Q: The target is the BAH domain of rice DNA (cytosine-5)-methyltransferase 1A.

Target sequence: LSISVGATVTTEDDSGETIMCFVEYMYEKLDGKNMIHGIILQEGSQTVLGNAANDREVFLTNDCLEFEASDIKELVTVNIQSLPWGHKYRKENSEAKRIEKAKAEERKRKGLPVEYICKSLYWPEKGGFFSLP

Starting minibinder: GPLVNAFKRIIRKFGPDPEYRIFLEETQDVFLDVLEDKDASEEAMKIAEEIFEVLFKIQDVILEDPDNEEEIDKYLEEFERLYEEFEKLI

Structure prediction before any mutation:
Amino acid sequence: LSISVGATVTTEDDSGETIMCFVEYMYEKLDGKNMIHGIILQEGSQTVLGNAANDREVFLTNDCLEFEASDIKELVTVNIQSLPWGHKYRKENSEAKRIEKAKAEERKRKGLPVEYICKSLYWPEKGGFFSLP
Amino acid sequence: GPLVNAFKRIIRKFGPDPEYRIFLEETQDVFLDVLEDKDASEEAMKIAEEIFEVLFKIQDVILEDPDNEEEIDKYLEEFERLYEEFEKLI
Repeated sequence: LSISVGATVTTEDDSGETIMCFVEYMYEKLDGKNMIHGIILQEGSQTVLGNAANDREVFLTNDCLEFEASDIKELVTVNIQSLPWGHKYRKENSEAKRIEKAKAEERKRKGLPVEYICKSLYWPEKGGFFSLP
Repeated sequence: GPLVNAFKRIIRKFGPDPEYRIFLEETQDVFLDVLEDKDASEEAMKIAEEIFEVLFKIQDVILEDPDNEEEIDKYLEEFERLYEEFEKLI
């Protein structure tokens, strides 16, 4: 398994829940262990969005996690979208949203792996979202 | 539910910060965007807007008088009621 900075990976917490992380940097400890410093990607169901959340949308947070590279479960695809998104851009983005949605629906129909999208930051301590820079 | 209760605590904590309004506005924009992506009904979209109007009102009350517990609790109860109604639509 080849991991690079900027990849998105999953690991597990102590309770067995999956945590999705963007690999910000990697380092080796003095004892030889290879470590990942990951930025946590939050699923929307655990936010004020609740049951309204889109299962394919994830949010970069200000929370981080350090874990051993050997604890990586899998690589996942997250498409980080730098264009202005949000309800206020609904007219401008309508065609791009339609195309992305159709592509995602076709992938689901074919049983292909989910490809996530990330359009916003989530700030857990404040319970809300912020635009990507 | 637990998400509503967590948010009640958060808005009490950050409501006194006037800059938190910007954060609520960005959050509304994301919330409505997600609902559009899920093809939410016009009714669900309207209630979502009402939820954020109540959240803005809660912050207004906190900014005016953070010790006005009766008024703050009144709007927190309205937020919870609207959120429960919203959940029935999604």

A: Every structure and outcome here comes from computed predictions, not from measurement.

Q: The first candidate has F14H, I22K and V30I. Binder Phe14 rests against target Glu125 and Lys126, Val30 meets target Phe129, and Ile22 has no lasting contact. Would these swaps disrupt binding?

A: No, predicted binding looks undisturbed, and the starting design remains the reference, the best so far. His14 hydrogen-bonds to the target's Glu125 backbone, Ile30 adds target Ser120 and Phe130, and Lys22 stays unengaged.

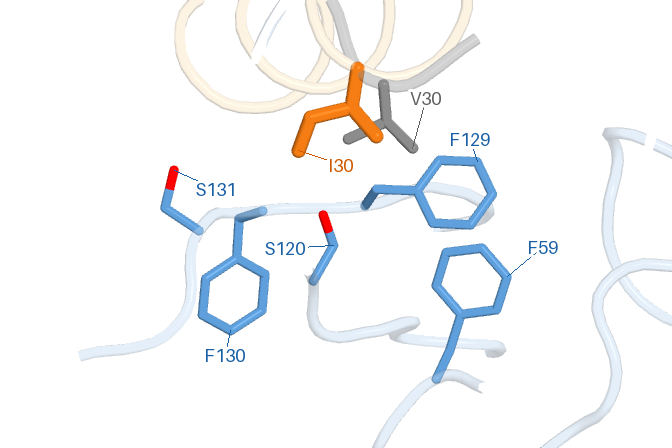
V30I near target Ser120, Phe129 and Phe130, with the old side chain gray, the new one orange and target residues blue. The close-ups each come from a single predicted structure, whose polar contacts are dashed; only those that persist from model to model count as bonds in the text.

Q: Binder Phe23 lies along target Trp123 and Lys126 through Phe130, Val30 against Phe129, and Leu32 against His87. How would you describe the impact of F23W, V30L and L32Y?

A: Negative, the predictions suggest. Trp23 loses target Gly127 and Phe129, although Leu30 adds target Phe59 and Trp85 and Tyr32 keeps its partner. The larger side chains may fit less well, but none is tested alone.

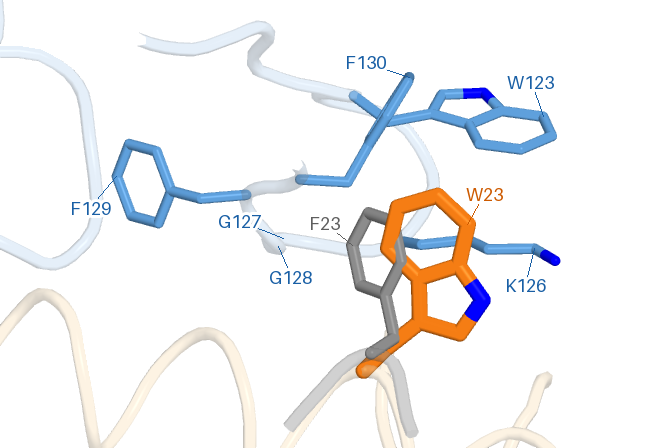
F23W beside target Trp123 and Lys126 through Phe130.

Q: What is the expected binding outcome of F14Y, where the binder's ring touches target Glu125 and Lys126?

A: Probably unchanged binding. Tyr14 still leans on target Lys126, and its hydroxyl seems to add little.

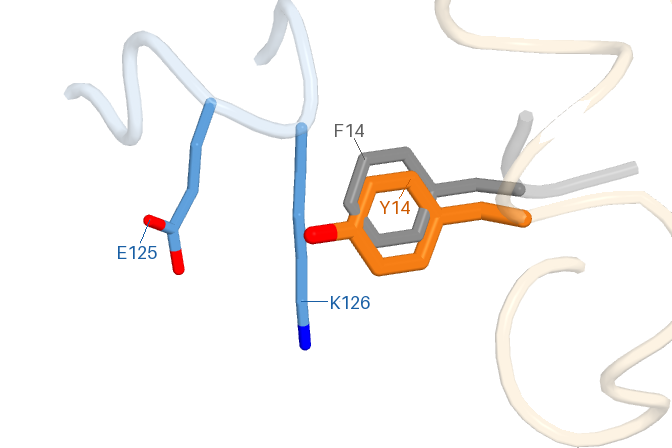
F14Y beside target Glu125 and Lys126.

Q: Binder Asp29 nestles against the target's Gly86 to Lys88 loop, hydrogen-bonding to its backbone. What's the likely effect of D29R?

A: Likely a loss in predicted binding, with some doubt. Arg29 bonds instead to target Ser131 and the Pro84 backbone. A short carboxylate can accept hydrogen bonds from backbone amides, a role arginine's side chain presumably cannot fill.

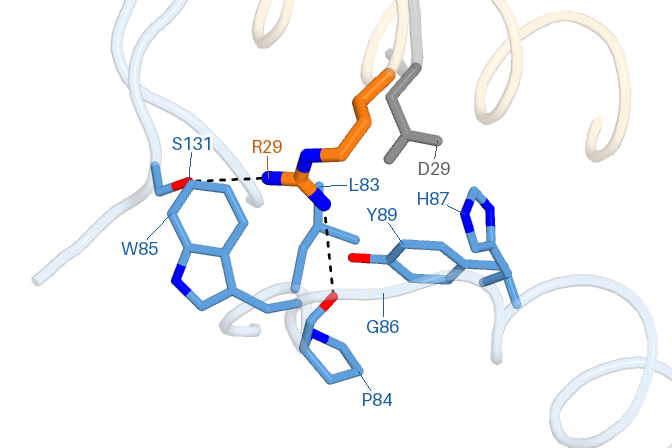
D29R with target Pro84, Gly86, His87 and Ser131.

Q: Binder Ile10 touches target Lys126, Asp29 holds that same loop, and Asp33 forms salt bridges with target Lys97 and Lys119. Would I10D, D29T and D33S disrupt binding?

A: Yes, predicted binding is severely disrupted. No reliable arrangement of the complex emerges, so the new contacts are unknown. Removing two acids that face a basic patch is a plausible cause, though Asp10 could also contribute.

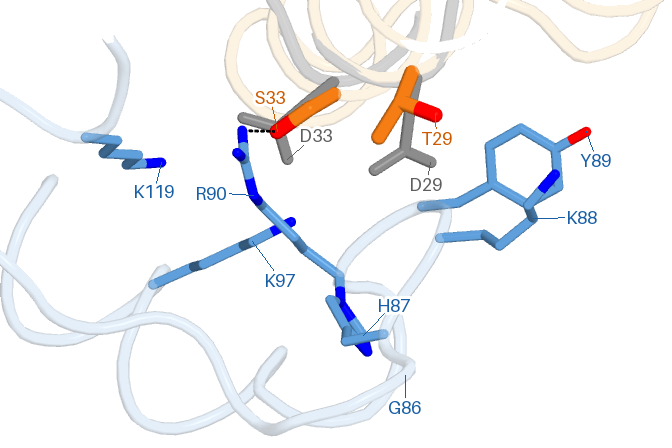
D33S and D29T with target His87, Lys88, Lys97 and Lys119.

Q: Binder Val34 meets target Leu49 and Ala53, Leu35 grazes Ala52, and Glu36 engages the target's His87, Arg90 and Lys97. How would you describe the impact of V34W, L35V and E36L?

A: Most likely negative, as modelled. Trp34 reaches more of the target, including Glu57, and Val35 changes little, but Leu36 keeps only target Arg90. Binder Thr27 also loses its hydrogen bond. Lost polar contacts or tryptophan's bulk could be responsible.

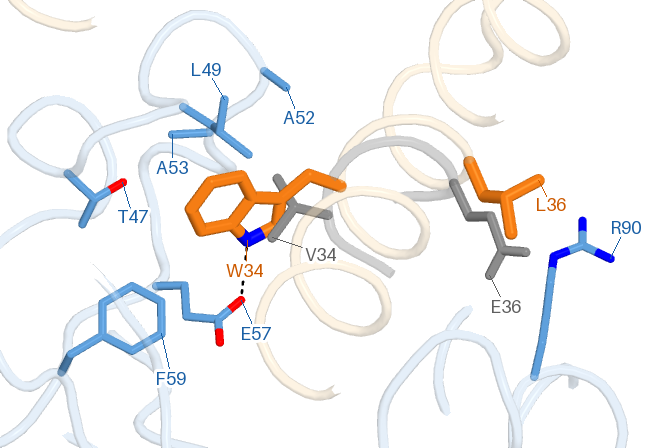
V34W and E36L with target Leu49, Ala53, Glu57 and Arg90.

Q: Binder Thr27, in helix 2, sits against target Gly128 and Phe129 and bonds to the latter's backbone. What is the expected outcome of T27Y?

A: Probably diminished binding, though this is uncertain. Tyr27 still touches target Phe129 but bonds to the Val48 backbone. Binder Phe23 and Val34 each lose a hydrophobic partner, suggesting that the ring unsettles the helix's fit.

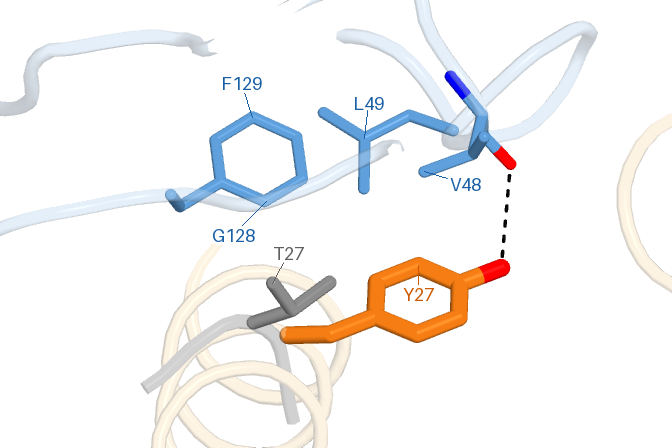
T27Y among target Val48, Leu49, Gly128 and Phe129.

Q: Binder Leu3 touches target Gln46, Val30 meets Phe129, and Leu35 skims Ala52. What's the likely effect of L3T, V30F and L35I?

A: Likely a large loss in predicted binding. The binder cannot be placed with confidence, so contacts offer no explanation. Crowding by Phe30 is one possibility.

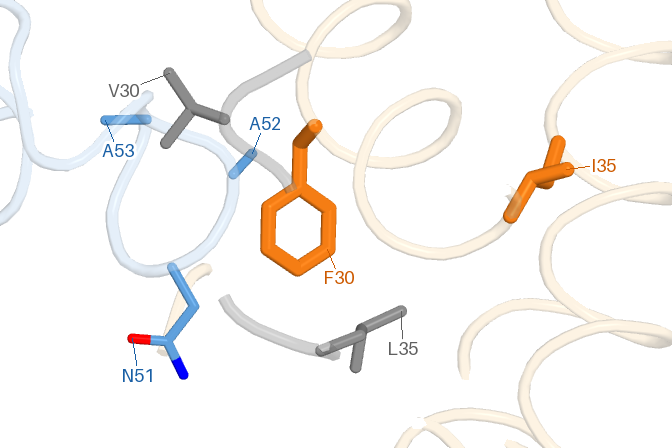
V30F and L35I near target Asn51, Ala52 and Ala53, with the old binder laid onto the new pose.

Q: Binder Val34 makes only nonpolar contacts, with target Leu49 and Ala53. Would V34H disrupt binding?

A: No, it enhances predicted binding, and this candidate becomes the reference. His34 keeps both partners and hydrogen-bonds to target Glu57 and the Asn54 backbone. A compact polar ring apparently suits a site that is partly greasy and partly polar.

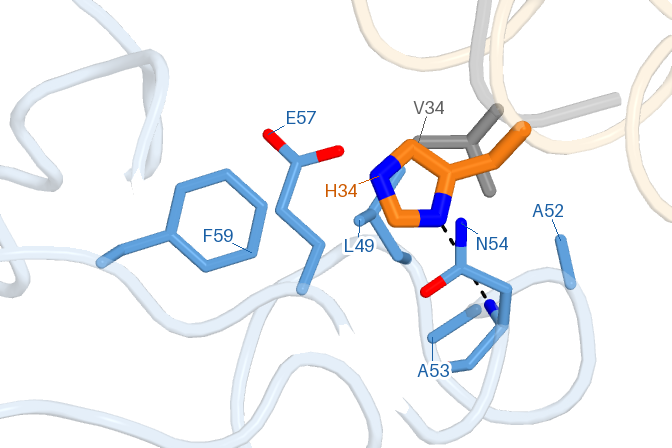
V34H among target Leu49, Ala53, Asn54 and Glu57.

Q: Binder Phe31 now lies against target Leu49 and Ala52, Met45 brushes target His87, and Ile22 is unengaged. How would you describe the impact of I22W, F31M and M45Y?

A: Negligible, by prediction, so the swaps are not kept. Met31 retains target Leu49, which may suffice here, while Trp22 and Tyr45 make no lasting contact.

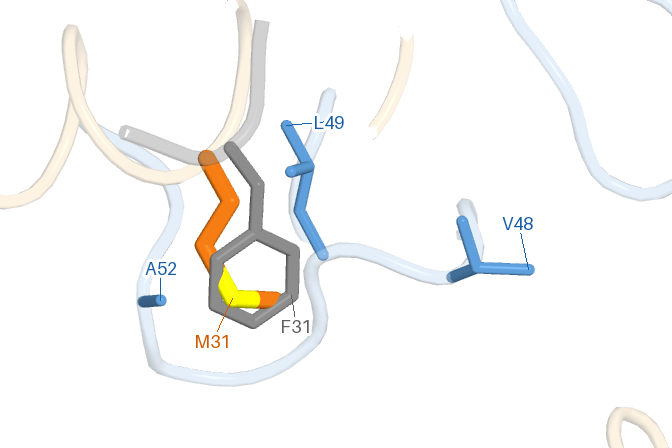
F31M beside target Val48, Leu49 and Ala52.

Q: Binder Phe14 touches target Lys126, Asp33 pairs with target Lys97 and Lys119, and binder Glu87 has no steady partner. What is the expected outcome of F14Y, D33E and E87L?

A: Probably improved binding, and all three swaps join the reference. Glu33 bridges to target Arg90 and Lys119 while lying against Lys97. Tyr14 keeps its partner, and Leu87 has none. The longer acid may reach the basic patch better, but no candidate isolates that swap.

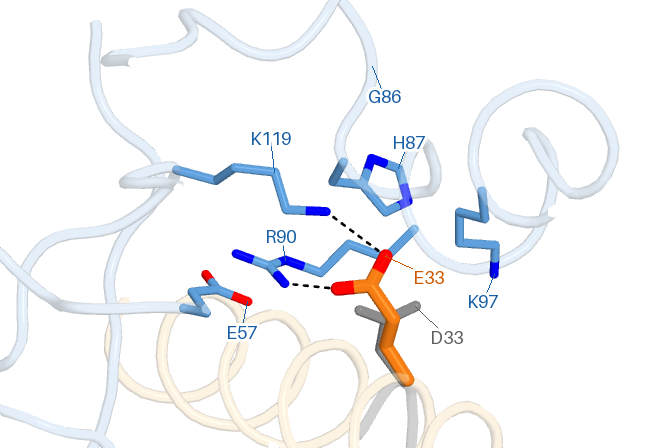
D33E with target Glu57, Arg90, Lys97 and Lys119.

Q: Binder Glu33 holds those salt bridges, His34 bonds to target Asn54 and Glu57, and Leu87 is free. What's the likely effect of E33D, H34V and L87K?

A: Likely a large loss in computed binding. Asp33 bridges to target Lys97 and Lys119 but not Arg90, Val34 has no side-chain hydrogen bonds, and Lys87 stays free. Undoing the helpful histidine probably explains part of the drop.

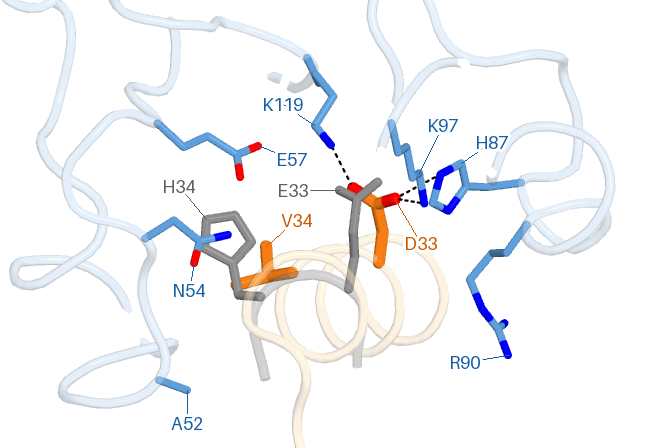
H34V and E33D with target Asn54, Glu57, Arg90 and Lys119.

Q: Binder Phe23 covers target Trp123 and Lys126 through Phe130, Thr27 bonds to the target's Phe129 backbone, and binder Phe86 just reaches target Ala52. Would F23I, T27I and F86L disrupt binding?

A: No, they enhance predicted binding and are carried into the reference. Ile23 keeps only target Lys126 and Phe130, Ile27 fits against target Val48, Gly127 and Phe129, and Leu86 has no steady contact. Binder Lys13 also gains a salt bridge to target Glu125. Hydrophobic packing at 27 may outweigh the lost hydrogen bond, though the credit belongs to the set.

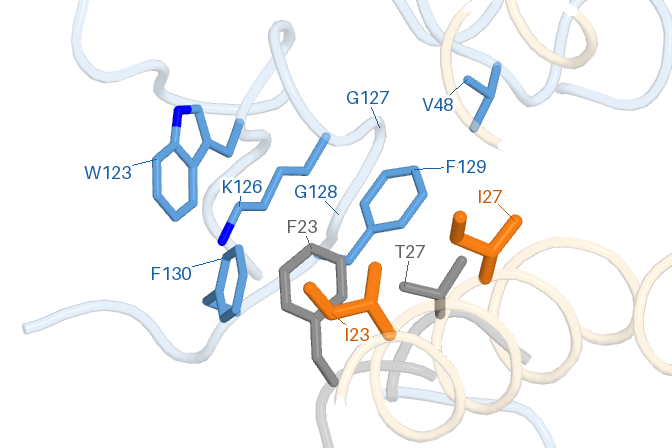
F23I and T27I with target Val48, Lys126, Phe129 and Phe130.

Q: Binder His34 now touches target Leu49, Ala53 and Phe59, and bonds to Glu57 and both the backbone and side chain of Asn54. How would you describe the impact of H34Q?

A: Negative, according to the predictions. Gln34 keeps much of this but loses target Phe59 and the bond to the Asn54 side chain. Polarity alone seems insufficient, and the placement of the bonding groups probably matters.

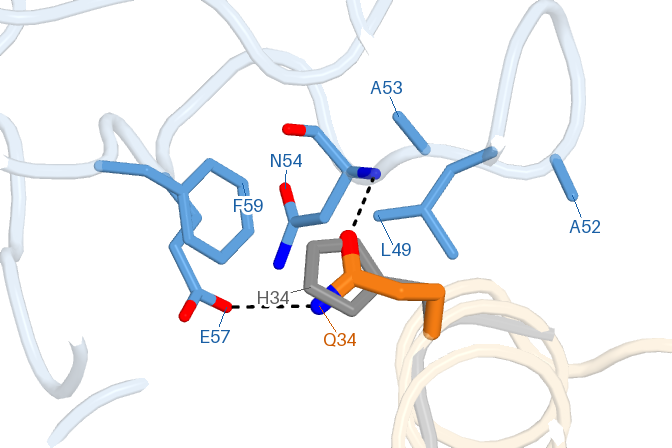
H34Q among target Leu49, Asn54, Glu57 and Phe59.

Q: Binder Leu3 grazes target Thr47 and Gly50, Phe31 meets target Leu49 and Ala52, and Leu35 also meets Ala52. What is the expected outcome of L3W, F31M and L35V?

A: Probably greatly diminished binding. Trp3 settles on target Gly50, while Met31 and Val35 both lose Ala52. Since F31M is tolerated in an earlier candidate, the cause may be the tryptophan or the combined loss of packing.

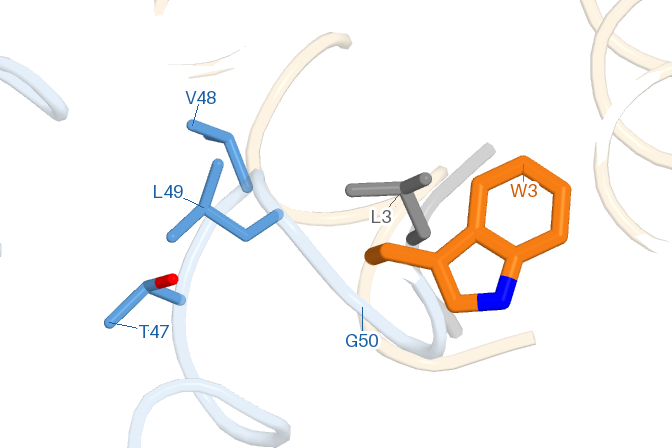
L3W beside target Thr47 through Gly50.

Q: Binder Asp29 grips the target's Gly86 to Lys88 loop, His34 bonds to target Asn54 and Glu57, and binder Glu77 is unengaged. What's the likely effect of D29E, H34N and E77D?

A: Likely no real change in predicted binding, so the reference stands. Glu29 touches target Lys88 and bonds to the Arg90 backbone, while Asp77 stays free. Asn34 preserves histidine's hydrogen bonds, including the one glutamine loses, which may explain the tolerance.

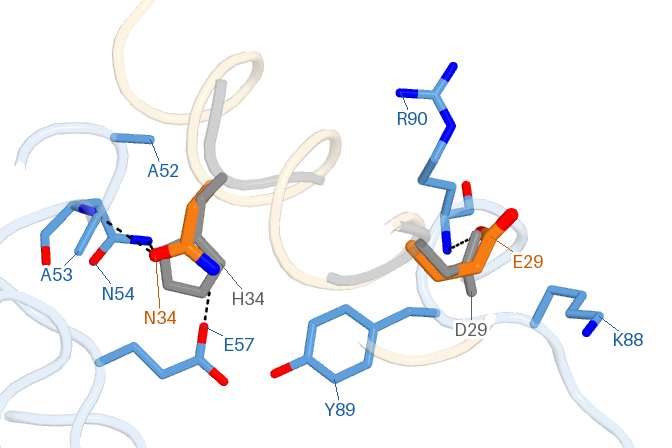
H34N and D29E with target Asn54, Glu57, Lys88 and Arg90.

Q: Binder Glu26 forms a salt bridge with target Lys88, and Asp29 and His34 sit as before. Would E26G, D29E and H34S disrupt binding?

A: Yes, modelled binding is disrupted. Gly26 loses the bridge, Glu29 shifts toward target Trp85 and Tyr89, and Ser34 touches only target Ala53. Serine seems too short to keep the hydrogen bonds, and glycine may also weaken the helix.

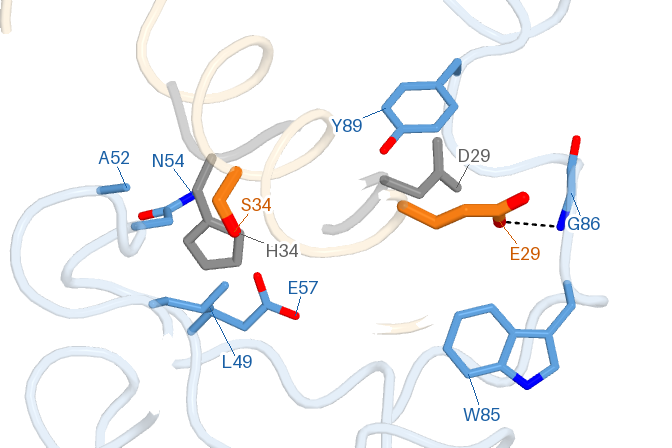
H34S and D29E with target Asn54, Glu57, Trp85 and Tyr89.

Q: Binder Val30 meets target Leu49, Trp85 and Phe129, Leu32 touches target His87, and Lys38 bonds to the target backbone at Asn51 and Ala53. How would you describe the impact of V30M, L32N and K38F?

A: Strongly negative, as predicted. Met30 adds target Phe59, but Asn32 leaves His87, and Phe38 lies against target Ala52 and Ala53 without hydrogen bonds. Those losses, or extra bulk at 30, could explain it.

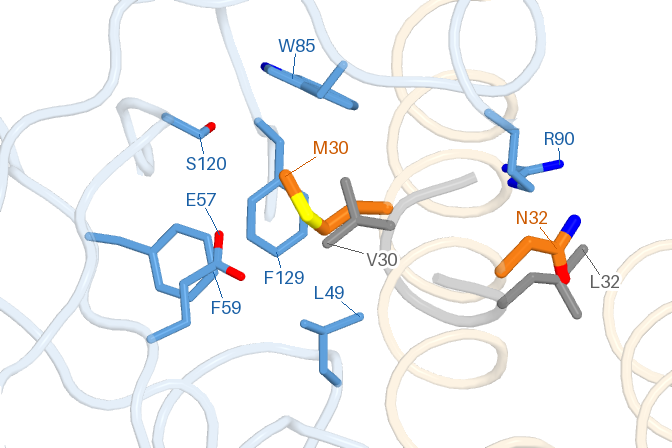
V30M and L32N with target Leu49, Phe59, Trp85, Arg90 and Phe129.

Q: Binder Ile23 touches target Lys126 and Phe130, while Glu26 and Asp29 both pair with target Lys88. What is the expected outcome of I23L, E26Q and D29T?

A: Probably diminished binding. Leu23 keeps the same partners, but Gln26 moves to target Trp85 and Thr29 to target Tyr89. Giving up both acids beside this basic loop is the likeliest cause.

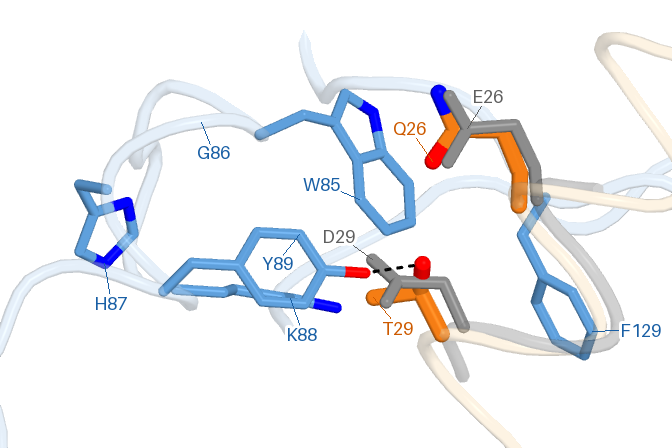
D29T and E26Q with target Trp85, His87, Lys88 and Tyr89.

Q: Which design is best overall?

A: The one carrying F14Y, F23I, T27I, D33E, V34H, F86L and E87L. It is predicted to bind far better than the start, with a confidently modelled interface.

Final sequence: GPLVNAFKRIIRKYGPDPEYRIILEEIQDVFLEHLEDKDASEEAMKIAEEIFEVLFKIQDVILEDPDNEEEIDKYLEEFERLYEELLKLI

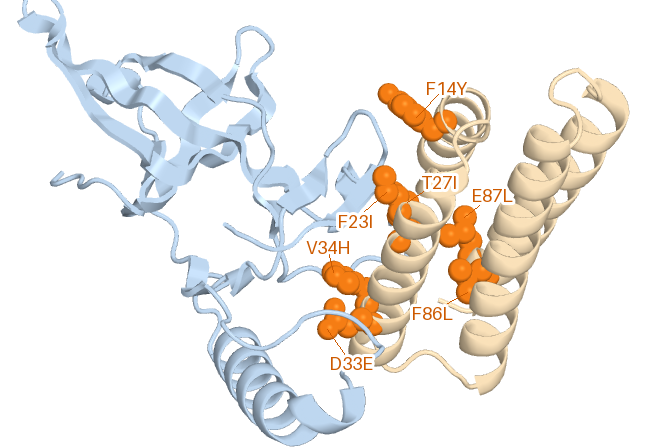
The final complex, with the target pale blue, the binder pale orange and side chains that differ from the start as orange spheres.

Q: What does this target want from a binder?

A: The predictions favor an interface carried by binder helix 2. The clearest preference is histidine at 34, bonding to target Asn54 and Glu57. Asparagine appears tolerable there, while valine and glutamine do worse.

They also favor acids at binder positions 26, 29 and 33, facing target Lys88, Lys97 and Lys119, and modest hydrophobic side chains at 23, 27 and 30, against target Val48, Leu49, Phe129 and Phe130. At the edges, binder Phe31 and Leu35 cover target Ala52, Lys38 bonds to the nearby backbone, and helix 1 meets target Glu125 and Lys126.

They lean against arginine or threonine at 29, tyrosine at 27, bulky side chains at 30, and tryptophan or serine at 34. Much of this comes from grouped swaps, so it is less certain than the preference for histidine.